# Nanobody variants against a Polyangium DUF6892 domain-containing protein

The target is a DUF6892 domain-containing protein from Polyangium.

Target sequence: MTTKKAAPKKAADKDESRIVFPDPGLHIAVLGALMEAEAVNQERVEAKLEGIEGDDDTVRLQAAMARLQSIKLDRKKVARLERLDFDGGNEIYMMMEHGAGIYTGGEDDAYSLRSLAGIGALEALETLDLDGHGFFDELRDLRPLEGLAKLTDLTLTGDWTHAASLETLPKLANLDVRLGSVDDPAVLDRLAARGVEVLR

Starting nanobody (VHH), numbered sequentially along the chain: QVQLQESGGGLVQAGGSLRLSCAASGSIFDDNIMTWYRQAPGKQREWVATMTYEEGESYASSVEGRFTLSRDNAKNTVYLQMNSLKPEDTAVYYCNLWQLLQFYWGQGTQVTVSS

A model of the two together, with the target as the first chain:
């Protein structure tokens, strides 16, 4: 009757903490990047995707994404990632779609990032390419990018708020917003004056 | 239509405990994900804990060891047991449901921890 949870980690064990990103699209993209870096075992990912059932593509895709989001990610390995993108051709999407029995070529809107919450865990991140499908009816906040001290290349697609956060990025060198917008365009002028190459 | 109702918030002294509930009504599917967030005045909304089916209770480091998730599937309700509460846990706590590729939010329940 009583469900027994795993015992809380001892203080020493907390230094090996895990992370789950609350945004499914972000979590899956980071999981995929770790898998490509051989930091997460591909066979473990494949095993999570076995036996998905349902008559409706939406039901099966939900199940696939929820199972991948249940994979807790090693915080130290996440901290070493230098690049993150949402390219539909990335292996994680092909594996997930195969497991779900759907075929969109990695182009389903469900994979889109809605929130950057937790992205500060990618402490070594140099390149962030947010060019992908997205819902434009929700607020997408740039503030979580603050503290990405190594970020040099940023591509934004869609509409973003809190543009001033971009000015806090000390190594930002390239900003591509040609398929996007920010809530305060004057920030883009100030970044350009500082020497950032802004494509708009 | 899916609706979420948080409850169990209130005023408690530091070191005390509260149990929050998030009851989901409408068409609820087994492969959903339930997440607690909180937002203190003047701060960003902050992830607290996520409940998934298989390996997935995950907690923000600021609450791990003090907060515990549980679920009653017969009632479509997720619980957040909050022990050893601190003034910095003061916030509005929001329940989020992700199912059938859509996000649903409750209206929130206030937790206030006095020193």
């Amino acid at each position: 009757m009583t469900t027994k949870k795993a015992a809380p980690k001892k203080a020493a064990d907390k230094d090996e903490s895990r992370i789950v990103f609350p945004d499914p699209g972000l979590h899956i993209a980071v999981l995929g990047a770790l898998m490509e870096a051989e930091a997460v075992n591909q066979e473990r990912v494949e095993a999570k995707l076995e036996g998905i059932e349902g008559d409706d593509d939406t039901v099966r895709l939900q199940a696939a994404m929820a199972r991948l989001q249940s994979i807790k990610l090693d915080r130290k390995k996440v901290a070493r990632l230098e690049r993150l993108d949402f390219d539909g051709g990335n292996e994680i999407y092909m594996m997930m779609e195969h497991g779900a029995g759907i075929y969109t070529g990695g182009e389903d809107d469900a994979y889109s990032l809605r929130s950057l919450a937790g992205i500060g865990a990618l402490e070594a991140l140099e390149t962030l390419d947010l060019d992908g499908h997205g819902f434009f009816d929700e607020l997408r906040d740039l503030r979580p990018l603050e503290g990405l001290a190594k970020l040099t290349d940023l591509t934004l697609t869609g509409d973003w708020t809190h543009a001033a956060s971009l000015e806090t990025l000390p190594k930002l060198a390239n900003l591509d917003v040609r398929l996007g917008s920010v809530d305060d365009p004057a920030v883009l002028d100030r970044l350009a004056a500082r020497g950032v190459e802004v494509l708009r | 239509q899916v609706q979420l109702q948080e409850s169990g918030g209130g005023l408690v002294q530091a070191g005390g405990s509260l149990r929050l509930s998030c009851a989901a009504s409408g068409s609820i599917f087994d492969d959903n994900i339930m997440t607690w967030y909180r937002q203190a005045p003047g701060k960003q909304r902050e992830w607290v804990a996520t409940m998934t089916y298989e390996e997935g209770e995950s907690y923000a480091s600021s609450v791990e060891g003090r907060f515990t998730l549980s679920r009653d599937n017969a009632k479509n309700t997720v619980y957040l047991q909050m022990n050893s509460l601190k003034p910095e846990d003061t916030a509005v706590y929001y329940c989020n449901l992700w199912q059938l590729l859509q996000f649903y939010w409750g209206q929130g329940t206030q937790v206030t921890v006095s020193s």

All structures and effects on binding described here are computed, not measured.

## CDR3 and the target helix around Q62

The first variant carries L101->S in CDR3 and ranks far worse than the starting design, which remains the incumbent (the best design so far). Binder L101 lies against target T58, L61, Q62 and A110, and its backbone hydrogen-bonds to Q62. With serine, no reliable binding geometry emerges, suggesting that this partly hydrophobic patch needs more nonpolar surface than a small polar side chain offers.

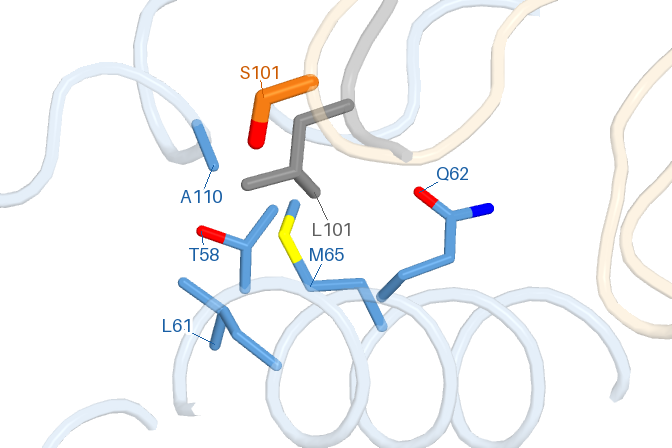
L101->S beside target T58, L61, Q62, M65 and A110, with the old side chain gray, the new one orange and target residues blue. The close-ups each come from a single predicted structure, whose polar contacts are dashed; the description keeps to bonds found in a majority of the models.

## CDR1, CDR2 and the target surface from V20 to R75

With I33->T in CDR1, predicted affinity increases, and the variant becomes the incumbent. Isoleucine rests on target A66 and Q69. Threonine gives up A66 but hydrogen-bonds to Q69 while still touching it, and the pose shifts, bringing binder T52 against Q69 too. The gain plausibly comes from offering the glutamine amide a polar partner on a side chain that is still branched.

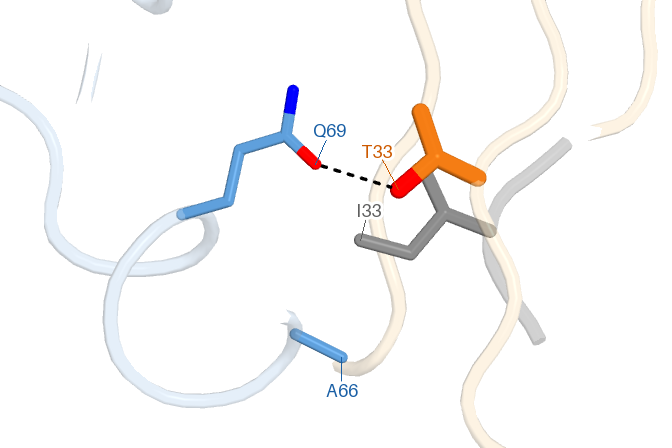
I33->T with target A66 and Q69.

E57->T in CDR2 leaves computed binding about level and is not kept. The glutamate only grazes target K72, and threonine grazes V20 and K72. Although the pose moves, neither side chain engages the target firmly.

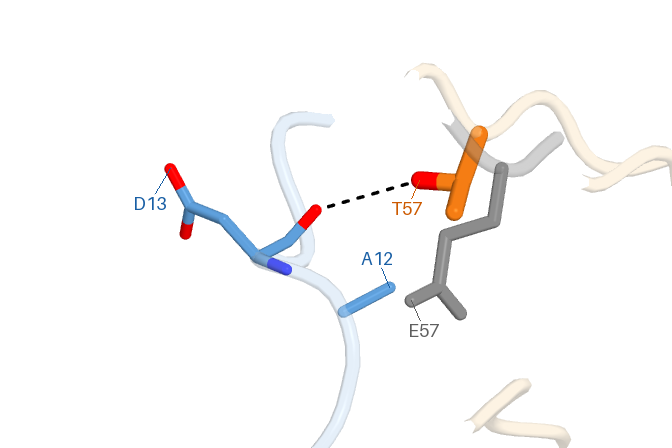
E57->T with target A12 and D13.

The CDR2 variant Y53->F comes out ahead in the prediction and takes over as incumbent. Both rings lie on target A66 and R67, so the tyrosine hydroxyl appears dispensable. Elsewhere, binder Q44 gains contact with target H162, and binder E54 with target S70. The benefit may lie in these adjustments, since the ring's own partners are unchanged.

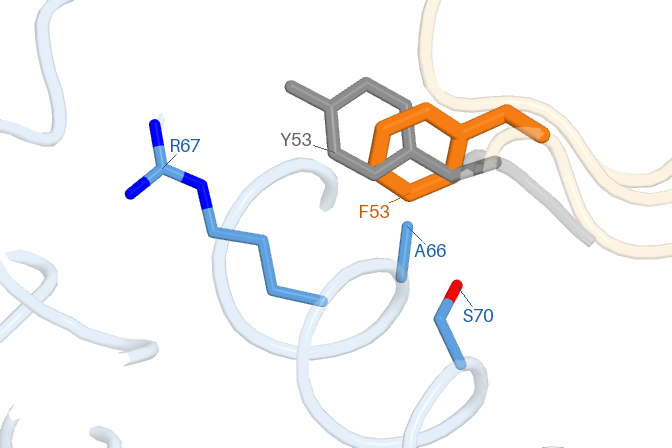
Y53->F with target A66, R67 and S70.

Shortening a CDR2 side chain through E55->D makes no clear difference to the ranking, and the incumbent stands. Both acids merely brush target K72, without forming a salt bridge.

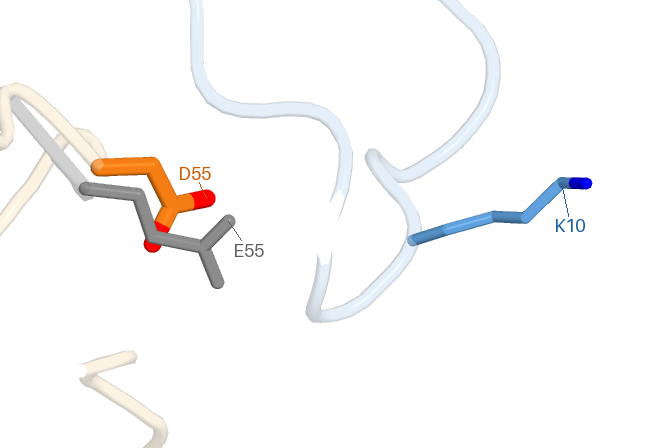
E55->D with target K10.

S58->L, also in CDR2, is predicted to destabilize the complex greatly and is discarded. Serine sits against target V20 and hydrogen-bonds to its backbone, whereas leucine makes only glancing contact with V20, Q69 and K72. The pose shifts, binder D31 loses its hold on target Q62 and A63, and binder T33 loses its bond to Q69. Losses this distant suggest that the larger side chain pushes the nanobody out of register.

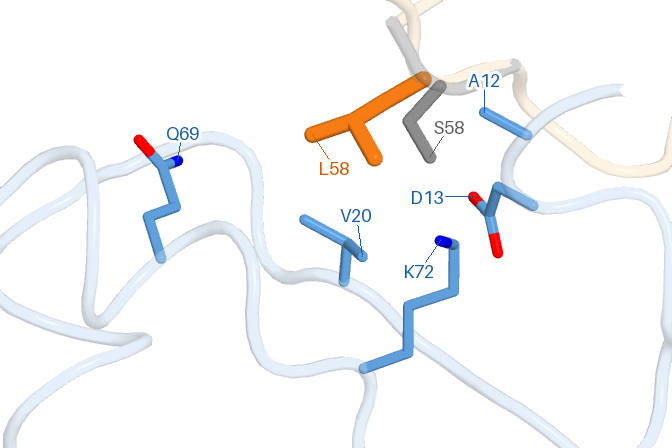
S58->L with target A12, D13, V20, Q69 and K72, the old binder superimposed on the new pose.

Computed binding goes down with T52->L in CDR2, so threonine stays. It touches target Q69 and S70 and hydrogen-bonds to S70; leucine keeps both contacts and reaches V20, but cannot form that bond. In the shifted pose, binder E57 gains a backbone bond to target K72, and binder E64 engages target K14 and D15. However, binder T33 loses its bond to Q69, and framework residues Q44 and W47 part from target H162 and A117. The new contacts apparently do not repay the disturbance.

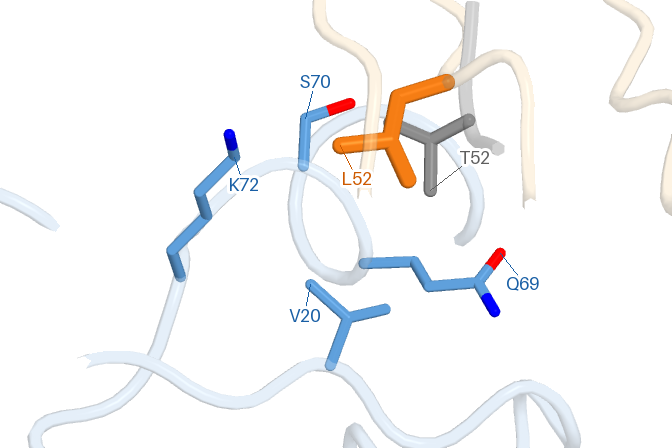
T52->L with target V20, Q69, S70 and K72.

The CDR1 variant T33->S ranks worse and is set aside. Serine retains a hydroxyl, yet it scarcely reaches target Q69 and forms no hydrogen bond there. Binder T52 also loses its bond and contact with target S70. Taken with the isoleucine result, this suggests that position 33 benefits from both of threonine's groups, with the methyl helping to hold the hydroxyl in place.

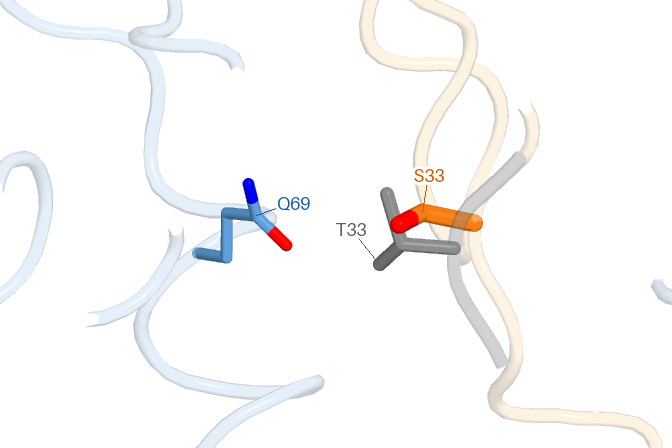
T33->S with target Q69.

For S58->E, predicted affinity decreases sharply, and the incumbent is unchanged. Glutamate still touches target V20 and adds a salt bridge to R75, but the bond to the V20 backbone disappears. The pose shifts, and binder T52 loses its bond to target S70. As a nonpolar and a charged replacement both fare poorly, size is the likelier common cause.

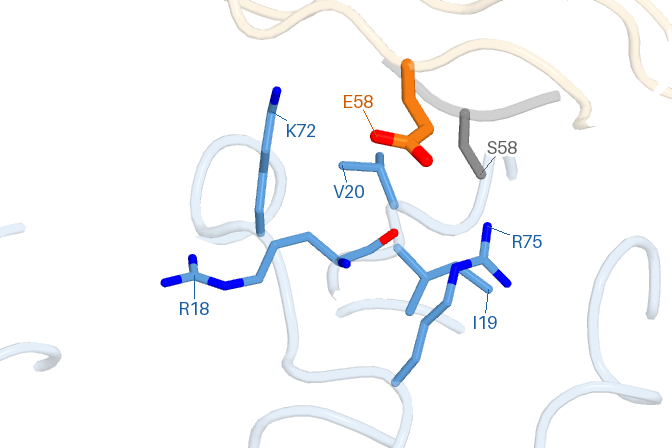
S58->E with target R18, I19, V20, K72 and R75.

A variant combining D31->K in CDR1 with E55->K, E57->D and S58->Y in CDR2 falls far behind in the prediction and is dropped. In the incumbent, D31 contacts target Q62 and A63, S58 bonds to V20, and E55 and E57 are marginal. The variant has no dependable pose, so no single change can be blamed. A bulky residue at 58 fits the earlier pattern, but two new lysines near a basic stretch of the target could also contribute.

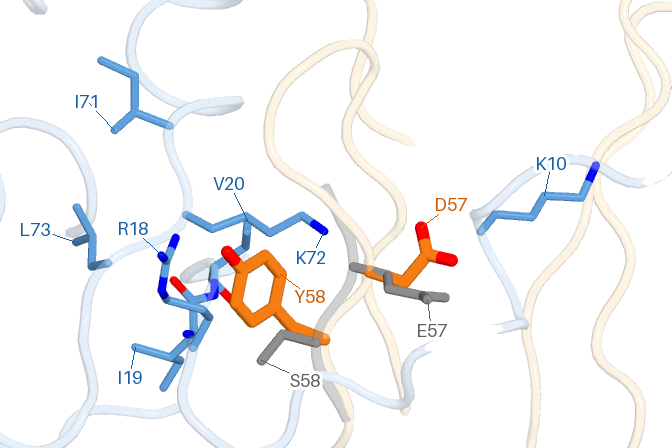
S58->Y and E57->D on the earlier design's pose, with target K10, R18, I19, V20, I71, K72 and L73.

D31->E in CDR1 is predicted to stabilize the complex, and this variant becomes the incumbent. Glutamate keeps the backbone hydrogen bond to target Q62 and the contact with A63, and adds a salt bridge to R67. Its extra methylene presumably gives the carboxylate the reach that aspartate lacks. Binder F29 also settles against target V59 and Q62, and binder L100 against Q62.

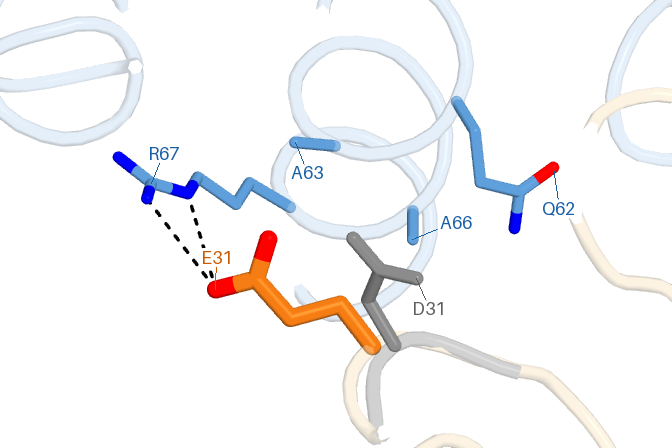
D31->E with target Q62, A63, A66 and R67.

## The rim of the interface

Next door in CDR1, D30->S ranks about the same and is not adopted. Neither residue has a persistent contact with the target, which is consistent with this charge mattering little.

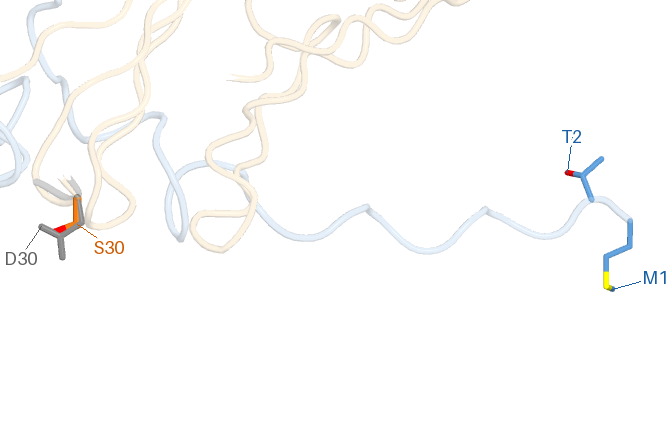
D30->S with target M1 and T2.

E55->D, repeated on the present incumbent, again leaves predicted affinity essentially unchanged and is not retained. Glutamate now skims target K9 and aspartate skims K72. Neither forms a firm ion pair.

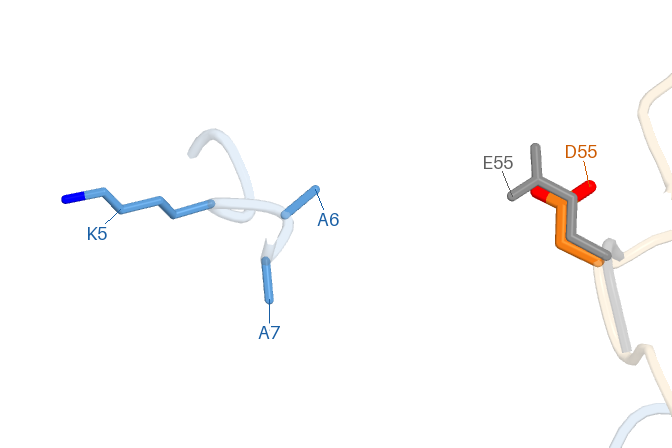
E55->D with target K5, A6 and A7.

Computed binding goes up when E55->G, E57->T and S58->G in CDR2 are combined with F103->Y in CDR3, and all four changes pass into the new incumbent. G55 has no lasting target contact. T57 trades the glutamate's contact with target K9 for light touches on D13, I19 and V20. G58 only grazes V20, giving up serine's backbone bond to it and the contact with I19. Y103 keeps target R114 but leaves P24 and F136. Elsewhere, binder E64 gains a salt bridge to target R75, while binder T52 loses its bond to S70.

The changed residues mostly shed contacts, so their interactions do not explain the gain, and none can be credited individually. A trimmer CDR2 may let the framework approach R75. The result does indicate that the side-chain hydrogen bonds from positions 52 and 58 are dispensable in this setting.

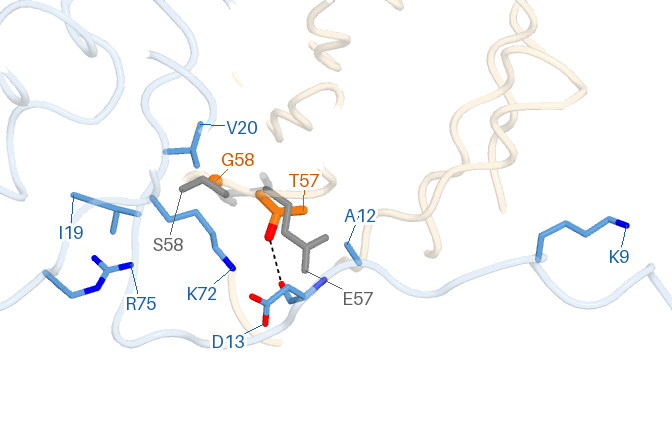
E57->T and S58->G with target K9, A12, D13, I19, V20, K72 and R75.

## CDR3 and its neighbors around target P22 and Q62

Q99->L in CDR3 ranks worse, and glutamine is retained. Both residues make only slight contact with target Q62, so the contacts do not account for the drop.

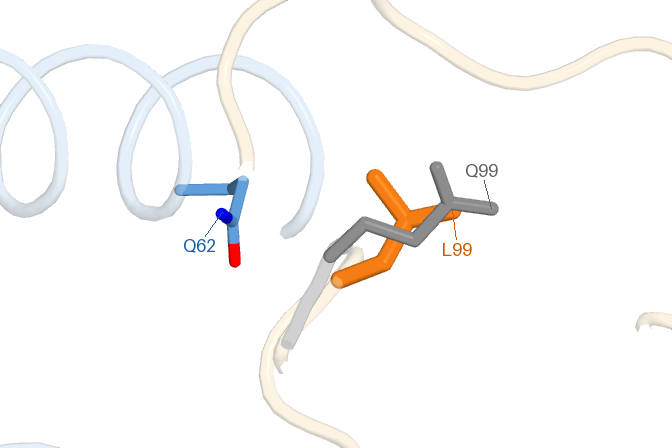
Q99->L with target Q62.

Predicted affinity also decreases with T35->I in CDR1, which is not carried forward. Threonine and isoleucine each just touch target P22. The added nonpolar bulk gains no further contact, and the reason for the loss is unclear.

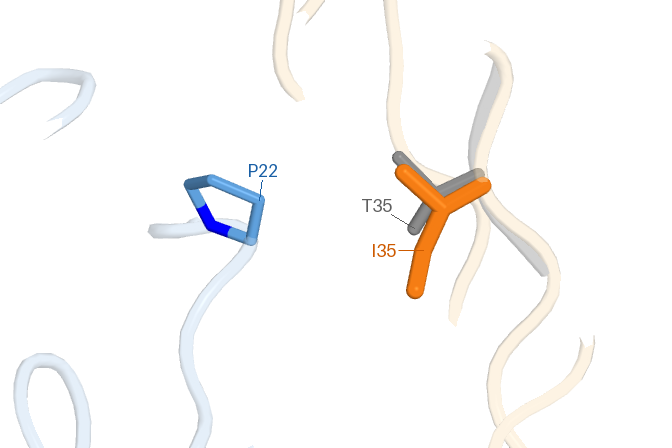
T35->I with target P22.

Together, N32->D in CDR1, F53->W and G56->F in CDR2, and L101->W in CDR3 send computed binding far down, leaving the incumbent in place. N32 and G56 have only marginal target contacts, whereas F53 lies on target A66 and R67, and L101 on T58, L61, Q62 and A110. The variant yields no trustworthy pose. Three enlarged side chains could crowd the interface, but their effects cannot be separated from each other or from the new charge.

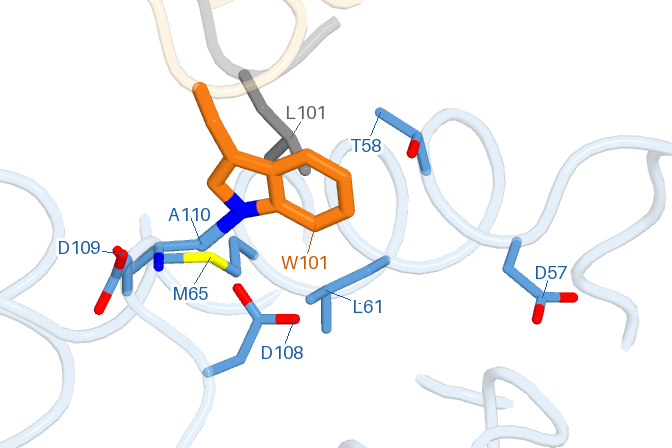
L101->W with target D57, T58, L61, M65, D108, D109 and A110.

The CDR3 variant W98->M comes out far behind in the prediction and is rejected. Tryptophan spans target P24, Q62, M65 and A66, while methionine keeps only P24. Binder T33 also loses its packing against target Q69, and binder L101 against L61 and Q62. The broad, rigid indole seems to seat its neighbors as well as cover the helix, which a slender, flexible chain does not achieve.

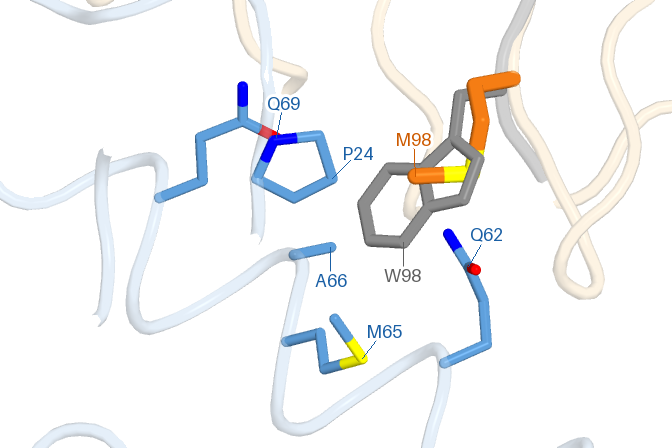
W98->M with target P24, Q62, M65, A66 and Q69.

## The resulting interface

The best design carries D31->E, I33->T, Y53->F, E55->G, E57->T, S58->G and F103->Y. It ranks far better than the starting nanobody, and its interface is predicted with confidence.

Final sequence: QVQLQESGGGLVQAGGSLRLSCAASGSIFDENTMTWYRQAPGKQREWVATMTFEGGTGYASSVEGRFTLSRDNAKNTVYLQMNSLKPEDTAVYYCNLWQLLQYYWGQGTQVTVSS

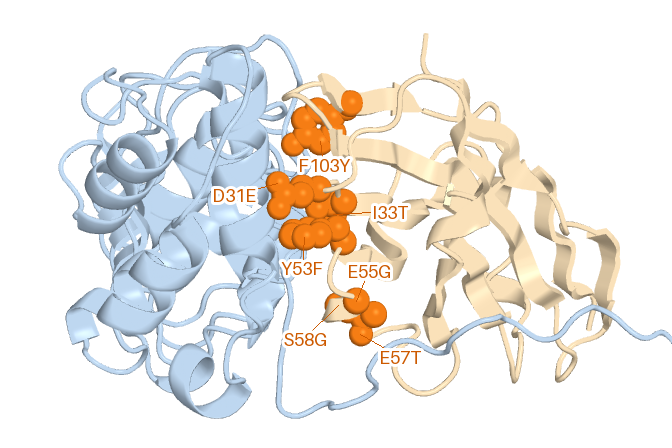
The whole final complex, with the target pale blue, the binder pale orange and side chains that differ from the start as orange spheres.

The predictions favor a binder that covers the target's helical face from T58 to S70. Binder W98 and L101 appear to anchor it, calling for a broad aromatic at 98 and a leucine-like nonpolar side chain at 101. Backbone hydrogen bonds from binder E31, L100 and L101 converge on target Q62. Further along, the preferred residues are glutamate at 31 to reach target R67, threonine at 33 to bond with Q69, and phenylalanine at 53 over A66 and R67.

Around this core, binder E54 and E64 pair with target K48 and R75, and binder Q44 and W47 contact target H162 and P22, although none of these positions is varied here. Binder positions 30, 55 and 57 tolerate the single changes tried.

The predictions favor keeping position 58 small, as serine or, in the four-change combination, glycine. They disfavor the smaller replacements tried at 98 and 101, serine at 33, and larger or more hydrophobic residues such as leucine at 52 or 99 and isoleucine at 35. An added contact, even a salt bridge, seems to help only when the rest of the interface stays seated.